# Tuning an antibody Fv against a DUF2007 protein

The target is a DUF2007 domain-containing protein from a Gemmatimonadota bacterium.

Target sequence: MANTRIVAHFPNRHEGELAKGFLARAEIDAALLADDAGGAEAGLTFVNPARLMVREEDEARARAVLTDAGYESELVSSTGP

Starting Fv, with VH and VL each numbered sequentially: VH: QVQLVQSGAEVKKPGSSVKVSCKASGGVFAVFAISWVRQAPGQGLEWMGWIQSMLGEENYAQKFQGRVIITADESSNTAYMELNSLKSEDTAVYYCAKARYFIIRGTGYIRLTHFDIWGQGTMVTVSS VL: DIVLTQTPLSLPVSLGDQASISCRSSQSLLYSDGTNYLHWYLQKPGQSPKLLIYKASNRASGVPDRFSGSGSGTDFTLKISRVEAEDLGVYFCSQSYDPDAYTFGAGTKLELK

The two are predicted to dock like this:
């Protein structure tokens, strides 16, 4: 995707995929990024937070859809990176 | 901007059924929770039930269980409320409303909060 | 079911008056997330209800700042700092604390005189 924005965070992929499903019903392209740094140094604990991303042009509409779908508390601040 | 437009007034005989439609425009209907609330003449508001079509979830007030059927048709952006075995005390204005909700983490259940957009209401008169 | 008792049932006012409407719940509406699931609606004559205040104190979009909600637990208040003609109608409180039985107060009619 060209310019993308993180619109929401989830503690796991399952919850993020449900939210992504709401965006799909709104015909909003979304990607769920779950960072998994395989082969990391010994002793490191990996956190795999799921981040829901949309195109910049869809951000406002995606936030509105997610709010309507009950994800207001999972939204990232609109001033975030 | 979301709007809800309901079907027109109906006059029914006791023992019959009524089916009221609620068509949404604006927003994404699949994401909405649609709740039904009635108001008898000169009286307060009474919740009947709700549906959320994407999740396939619905709930009914205990008073109406067995008599009310709430459905949704995503292809037409329309929710329906059917009330069976009508009695004169069912004479009321019937409203649909878009409800805000949240998903209880880890359960898939939803909890409605408040009703932010209301339809114009449908008067149903049951005359004996 | 949770019973919401509104007082007064009729509130005659002059334009420009402050108005105050009470809603008392038969049990606490304060949920474990710190939220009071108590909401206020206005039904103007001949119209459907419209949301004014949600979660006790948050104004809905487009609601003037002369409306304010307060309270917690079982006792809630809606205040109008300066009543205008468009504020006349019936005010309902509502609770969504019980997800199986959403209930409303009986209403408070705000009317001239």
């Amino acid at each position: 995707m060209a310019n993308t924005r993180i619109v929401a965070h989830f503690p796991n992929r399952h919850e993020g995929e449900l939210a992504k499903g709401f965006l799909a019903r709104a015909e909003i392209d979304a990607a769920l990024l779950a960072d998994d740094a395989g082969g990391a140094e010994a002793g490191l604990t990996f956190v795999n937070p799921a981040r829901l991303m949309v195109r910049e042009e869809d951000e406002a509409r995606a936030r509105a859809v997610l709010t309507d779908a009950g994800y207001e508390s999972e939204l990232v601040s609109s001033t975030g990176p | 901007q979301v709007q809800l437009v309901q079907s027109g007034a109906e006059v029914k005989k006791p023992g019959s059924s009524v089916k009221v439609s609620c068509k949404a425009s604006g927003g994404v209907f699949a994401v909405f929770a649609i709740s039904w609330v009635r108001q008898a003449p000169g009286q307060g508001l009474e919740w009947m039930g709700w549906i959320q079509s994407m999740l396939g979830e619905e709930n009914y007030a205990q008073k109406f269980q067995g008599r009310v059927i709430i459905t949704a048709d995503e292809s037409s952006n329309t929710a329906y409320m059917e009330l069976n075995s009508l009695k004169s005390e069912d004479t009321a204005v019937y409203y649909c409303a878009k409800a805000r909700y949240f998903i209880i983490r880890g359960t898939g259940y939803i909890r409605l909060t408040h009703f932010d957009i209301w339809g114009q209401g449908t008067m149903v008169t049951v005359s004996s | 079911d949770i019973v919401l008792t509104q007082t007064p049932l009729s509130l005659p006012v002059s334009l420009g008056d402050q108005a105050s409407i009470s809603c008392r719940s038969s049990q606490s509406l304060l949920y474990s997330d710190g939220t009071n699931y108590l909401h206020w609606y206005l039904q103007k004559p001949g119209q459907s209800p419209k949301l004014l205040i949600y979660k006790a104190s948050n104004r809905a979009s487009g609601v003037p700042d002369r409306f304010s909600g307060s309270g917690s637990g079982t006792d809630f208040t809606l205040k109008i700092s300066r009543v205008e003609a468009e504020d006349l109608g019936v005010y309902f409180c509502s609770q969504s604390y019980d997800p199986d039985a959403y209930t409303f107060g009986a209403g408070t009619k705000l009317e001239l005189k």

Every structure and binding effect described here is predicted by computation, not measured.

## Trial 1: VH R100P

If you make VH R100P, predicted binding drops sharply. VH Arg100, in CDR-H3, forms a salt bridge with Asp68 on a target helix, and the proline variant has no reliable placement on the target. Proline removes the positive charge and restricts the backbone, and either could explain the loss. Arg100 stays.

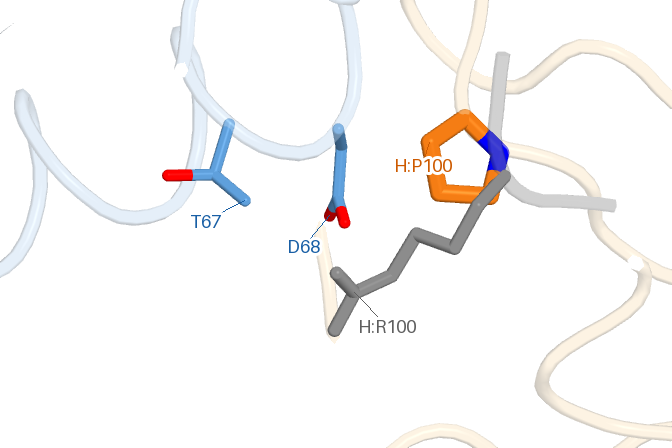
VH R100P near target Thr67 and Asp68, with the old side chain in gray, the new one in orange and target residues in blue. These views use one predicted model apiece and draw its polar contacts as dashes; the text follows the consensus of the predictions, so the two can differ.

## Trial 2: VH S53A, R100Q, I103R and H114P

With VH S53A, R100Q, I103R and H114P together, the Fv is predicted to bind less readily. Beforehand, VH Arg100 pairs with target Asp68 and VH Ile103 rests against target Phe22 and Tyr71, while VH Ser53 and His114 make no consistent contact.

The variant's pose is uncertain. Neutral glutamine cannot preserve the salt bridge, which makes it a suspect, but no single mutation can be blamed. The set is dropped.

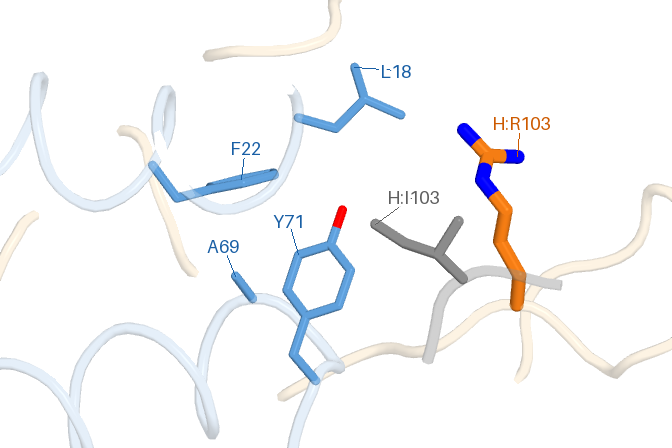
VH I103R with target Leu18, Phe22, Ala69 and Tyr71.

## Trial 3: VH S53A

The takeaway for VH S53A alone is that predicted binding improves. Neither serine nor alanine at this CDR-H2 position touches the target consistently, so the effect is probably indirect.

VH Gln52 now meets target Phe22, VH Val28 reaches target Arg25, and VH Ile103 forms a backbone-to-backbone hydrogen bond with target Gly70. Meanwhile, Ile103 leaves Phe22 and VH Lys98 loses its salt bridge to target Asp68. Removing the hydroxyl may let the loops settle differently. This becomes the best design so far.

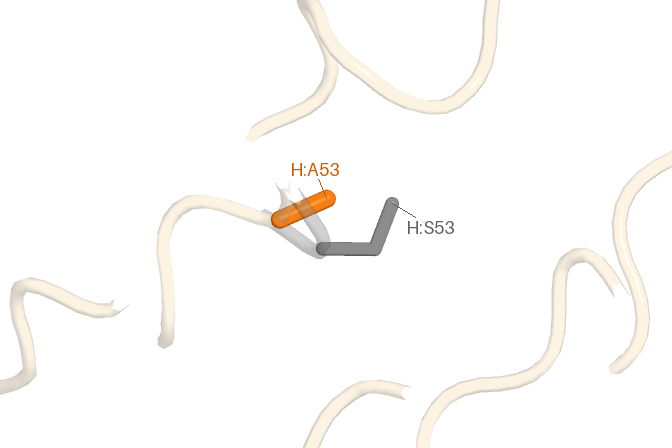
VH S53A, with no target residue close enough to draw.

## Trial 4: VH L55F

Swapped into the best design so far, VH L55F severely impairs predicted binding. VH Leu55 in CDR-H2 lies against target Phe22, whereas the variant cannot be placed with confidence. Pairing aromatic rings can be favorable, but the larger, more rigid side chain may not fit here. Leucine is retained.

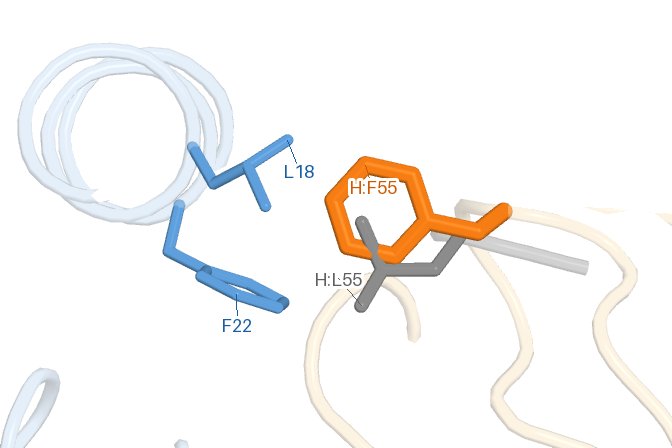
VH L55F, overlaid on the earlier design's pose, with target Leu18 and Phe22.

## Trial 5: VH M54E

As for VH M54E, predicted binding suffers badly. VH Met54 covers Gly21, Phe22 and Arg25 along a target helix. Glutamate keeps the Phe22 contact and forms a salt bridge with Arg25, but no longer covers Gly21.

Elsewhere, VH Gln52 leaves target Phe22 and VH Phe102 leaves target Gly70. VH Lys98 regains its bridge to target Asp68 and VH Tyr101 touches that residue, but VH Asp116 brings a like charge close to it. The new salt bridges probably cannot repay the cost of stripping water from a carboxylate on a largely nonpolar patch. Met54 stays.

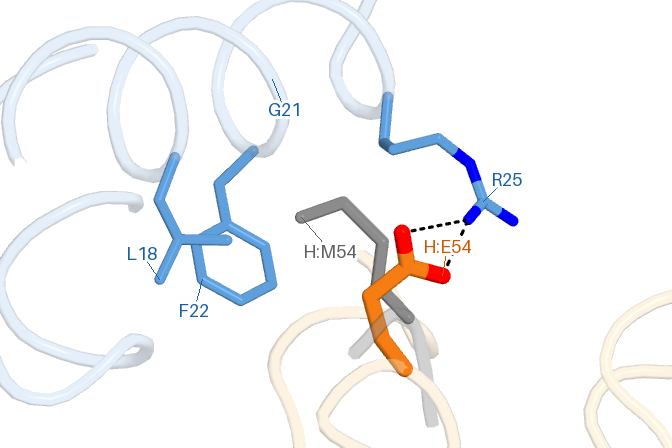
VH M54E with target Leu18, Gly21, Phe22 and Arg25.

## Trial 6: VH G106A

With VH G106A, the modelled interaction is undermined. The backbone of VH Gly106 in CDR-H3 hydrogen-bonds to target Glu15, while alanine has no lasting contact. Target Gly70 also loses its backbone bond to VH Ile103 and its contact with VH Phe102, and VH Val28 leaves target Arg25. These scattered losses suggest that the methyl group shifts this version of the loop. Glycine is kept.

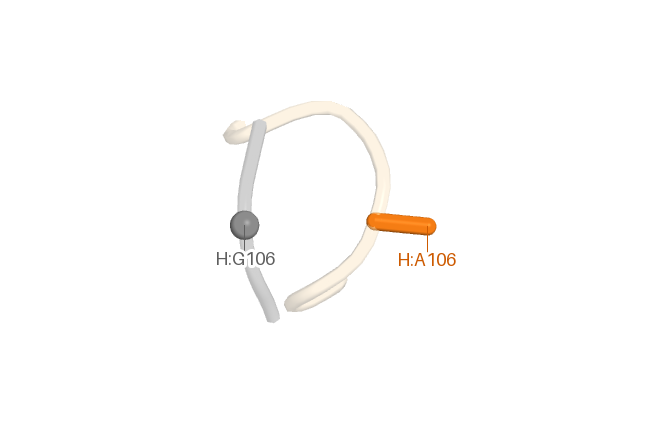
VH G106A, with the old binder overlaid on the new pose and no target residue close enough to draw.

## Trial 7: VH V28T

Make VH V28T, and predicted binding goes down. Both side chains at this CDR-H1 position sit against target Arg25 and Ala26. Threonine resembles valine in shape, but its hydroxyl may suit this nonpolar contact less well.

The wider interface also shifts. VH Lys98 returns to target Asp68 and VH Ile103 to target Phe22, while VH Gln52 leaves Phe22 and target Gly70 loses both VH Phe102 and the Ile103 backbone bond. Val28 stays.

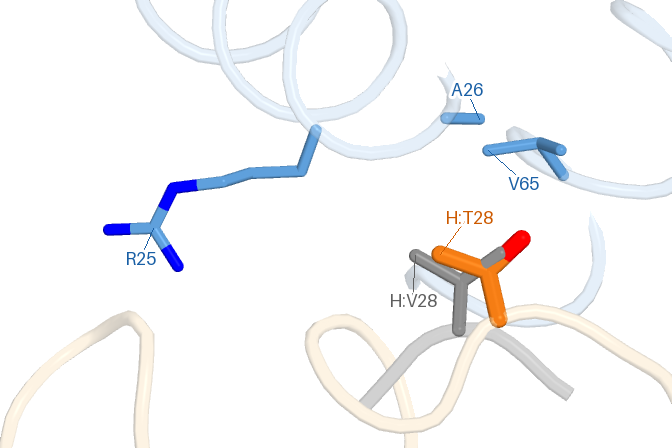
VH V28T with target Arg25, Ala26 and Val65.

## Trial 8: VH V31K

Carrying VH V31K, the Fv is expected to bind far less readily. VH Val31 in CDR-H1 nestles among target Phe22, Asp68 and Ala69, and the lysine variant has no dependable pose. Although Asp68 offers an opposite charge, this spot probably needs something compact and nonpolar. Valine remains.

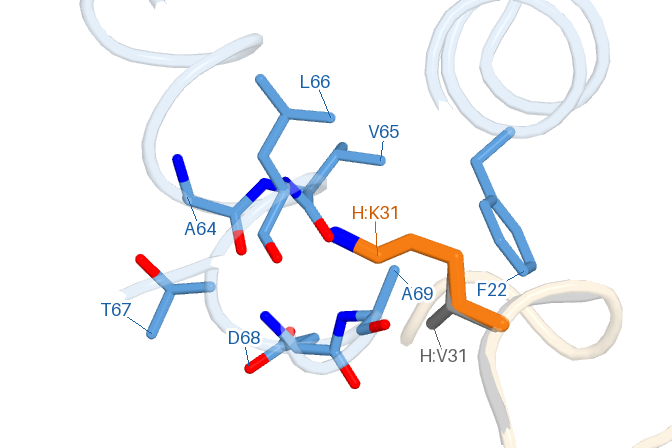
VH V31K, overlaid on the earlier design's pose, with target Phe22 and the stretch from Ala64 to Ala69.

## Trial 9: VH I103V

For VH I103V, the upshot is better predicted binding. Like isoleucine, valine bonds backbone to backbone with target Gly70 and lies against target Tyr71. It also presses against Gly70 itself. A closer fit to this glycine, which has no side chain in the way, may explain the gain. Val103 joins Ala53 in the best design so far.

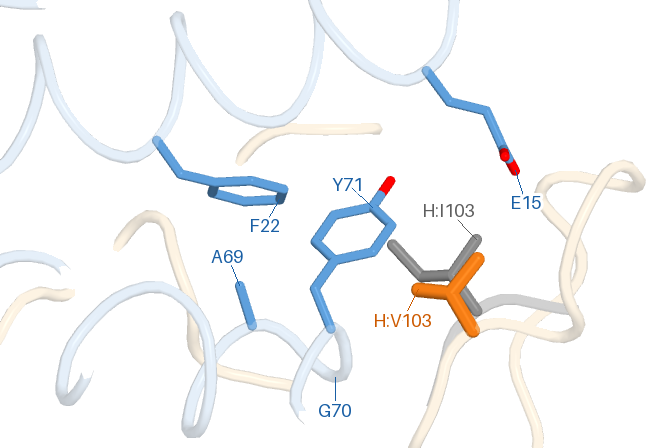
VH I103V with target Glu15, Phe22, Ala69, Gly70 and Tyr71.

## Trial 10: VH Y109G

Introduced into the best design so far, VH Y109G greatly weakens predicted binding. VH Tyr109 has no regular target contact, yet the glycine variant cannot be positioned reliably. The contacts do not explain this, though the ring may brace CDR-H3. Tyrosine is kept.

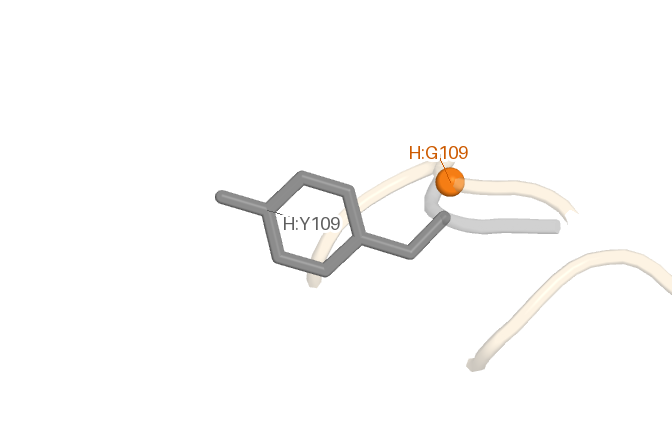
VH Y109G, with no target residue near enough to show.

## Trial 11: VH A33I and V103R, VL T35V and P99T

When VH A33I and V103R are combined with VL T35V and P99T, predicted binding improves. VH position 33 and both VL positions lack consistent target contacts before and after.

VH Arg103 keeps valine's contacts with target Gly70 and Tyr71, including the backbone bond, and adds a hydrogen bond to the backbone of target Ala69. VH Tyr101 gains hydrogen bonds to the backbone of target Asp68 and Ala69, while VH Phe102 leaves Gly70.

Asp68 and Ala69 lie at a helix end, where exposed carbonyls can accept hydrogen bonds. That offers a plausible explanation, although no mutation can be credited alone. All four enter the best design so far.

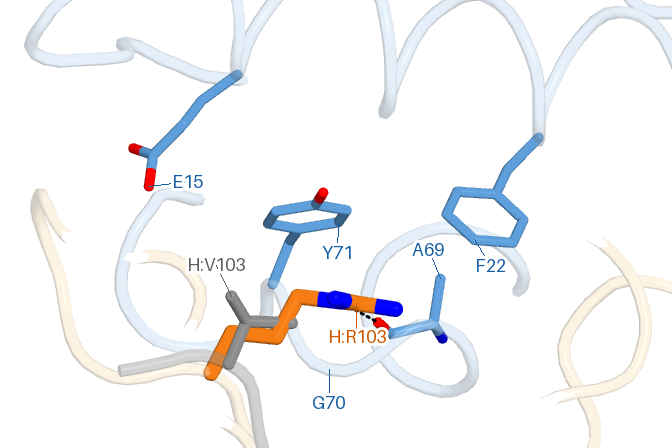
VH V103R with target Glu15, Phe22, Ala69, Gly70 and Tyr71.

## Trial 12: VH Y101R

VH Y101R seriously undermines the computed interaction. VH Tyr101 hydrogen-bonds to the backbone of target Asp68 and Ala69 and lies against Ala69 and Gly70. With arginine, the pose becomes uncertain. Arginine can donate hydrogen bonds too, but its flexible chain probably cannot reproduce the ring's fit. Tyr101 stays.

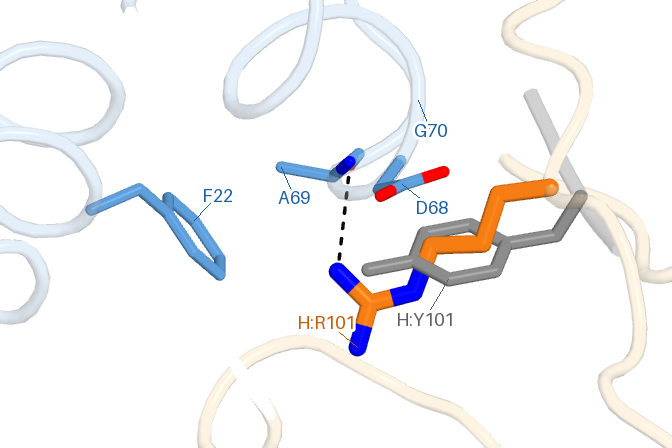
VH Y101R with target Phe22, Asp68, Ala69 and Gly70.

## Trial 13: VH R100Y, Y101W, R103M and R105W

If you make VH R100Y, Y101W, R103M and R105W together, predicted binding falls steeply. VH Tyr100 only grazes target Asp68, so the salt bridge is gone. VH Trp101 touches target Phe22 and Ala69 and bonds to the Gly70 backbone, but lacks tyrosine's bonds to Asp68 and Ala69.

VH Met103 abandons target Ala69, Gly70 and Tyr71 for Glu15 and Leu18. VH Arg105 had a hydrogen bond to target Asn48 and a salt bridge to target Glu74; tryptophan instead lies against target His9, Phe10, Pro11 and Glu74.

The added nonpolar contact apparently cannot replace the polar network, though individual effects are inseparable. None of these mutations is kept.

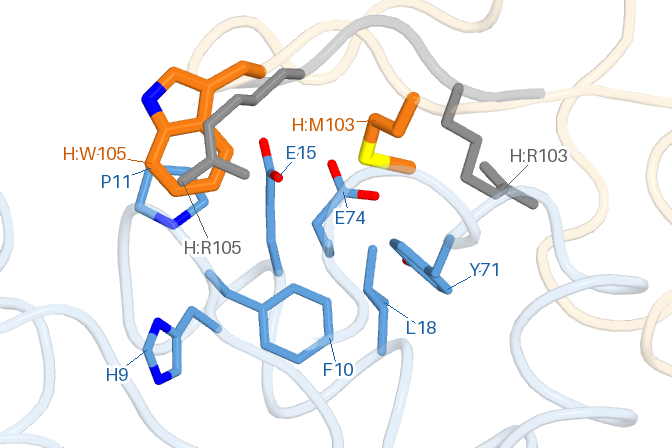
VH R105W and R103M with target His9, Phe10, Pro11, Glu15, Leu18, Tyr71 and Glu74.

## Trial 14: VH R103L

With VH R103L, the Fv is predicted to bind much less readily. Leucine preserves the backbone bond to target Gly70 and the contact with Tyr71, but loses arginine's bond to Ala69 and its close fit against Gly70. VH Phe102 returns to Gly70, while VH Tyr101 loses its bond to target Asp68 and VH Leu55 leaves target Leu18.

This single change shows that arginine is preferred to leucine here, probably for both its fit and its hydrogen bonding. Arg103 stays.

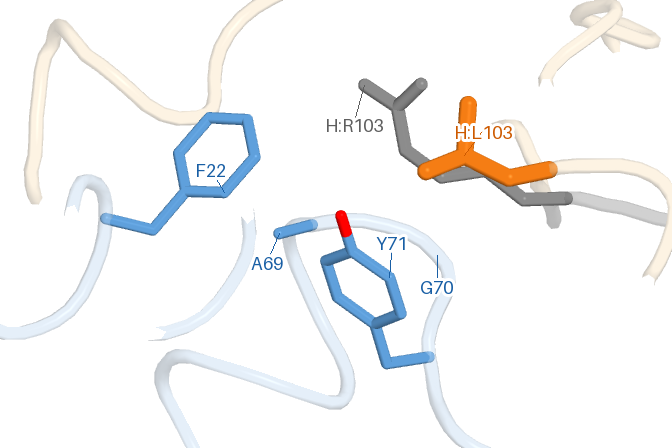
VH R103L with target Phe22, Ala69, Gly70 and Tyr71.

## Trial 15: VH G106H

The takeaway for VH G106H is that predicted binding holds about steady. By now, VH Gly106 only brushes target Pro11 and Glu15, and histidine makes no consistent contact. Unlike in trial 6, glycine has no hydrogen bond to lose, which may explain the tolerance. The mutation is not adopted.

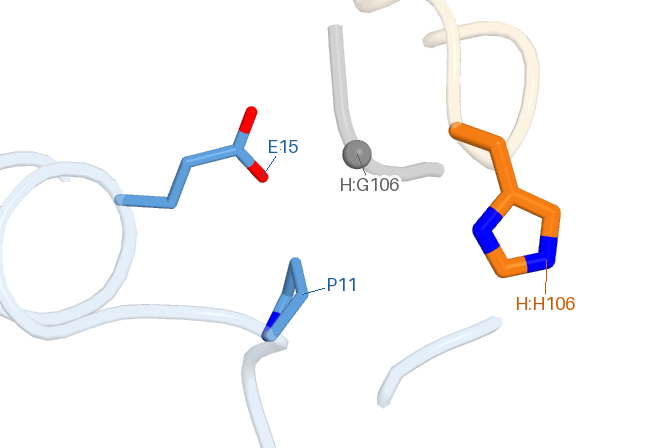
VH G106H with target Pro11 and Glu15.

## The final design

The best design overall comes from trial 11. It carries VH A33I, S53A and I103R with VL T35V and P99T. Its predicted binding is far better than that of the starting Fv, and its interface is modelled with confidence.

Final sequence: VH: QVQLVQSGAEVKKPGSSVKVSCKASGGVFAVFIISWVRQAPGQGLEWMGWIQAMLGEENYAQKFQGRVIITADESSNTAYMELNSLKSEDTAVYYCAKARYFRIRGTGYIRLTHFDIWGQGTMVTVSS VL: DIVLTQTPLSLPVSLGDQASISCRSSQSLLYSDGVNYLHWYLQKPGQSPKLLIYKASNRASGVPDRFSGSGSGTDFTLKISRVEAEDLGVYFCSQSYDTDAYTFGAGTKLELK

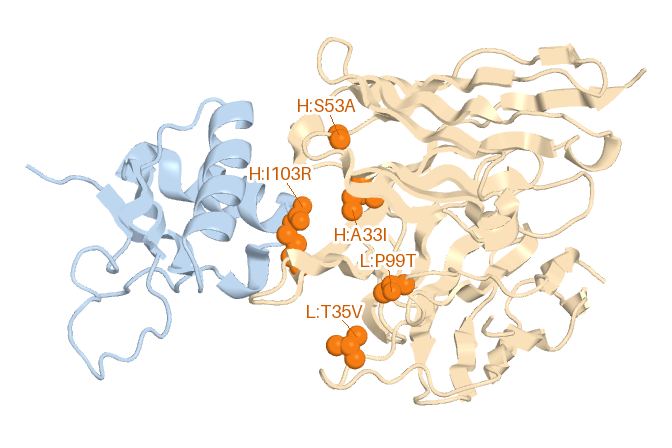
The final complex, with the target in pale blue, the binder in pale orange and side chains that differ from the start as orange spheres.

## What this target wants

VH carries the modelled interface. Along the target helix from Leu18 to Ala26, the predictions favor well-fitted nonpolar side chains: VH Val28, Val31, Met54 and Leu55, with most of them gathered on target Phe22. VH Ala30 and framework Glu74 also meet target Arg25, though neither was varied.

Around target Asp68 to Tyr71, the predictions favor polar partners that also fit closely. VH Arg100 supplies the charge for Asp68, while VH Tyr101 and Arg103 hydrogen-bond to the target backbone and cover Gly70. Further along CDR-H3, VH Arg105 engages target Asn48 and Glu74, and the VH Gly108 backbone bonds to target Glu15, but neither is tested alone. Away from direct contact, alanine is favored over serine at VH 53, and tyrosine over glycine at VH 109.

The predictions argue against charge at VH 31 or 54, a hydroxyl at VH 28, a bulky ring at VH 55, and trading the CDR-H3 arginines and Tyr101 for side chains that lose their polar contacts.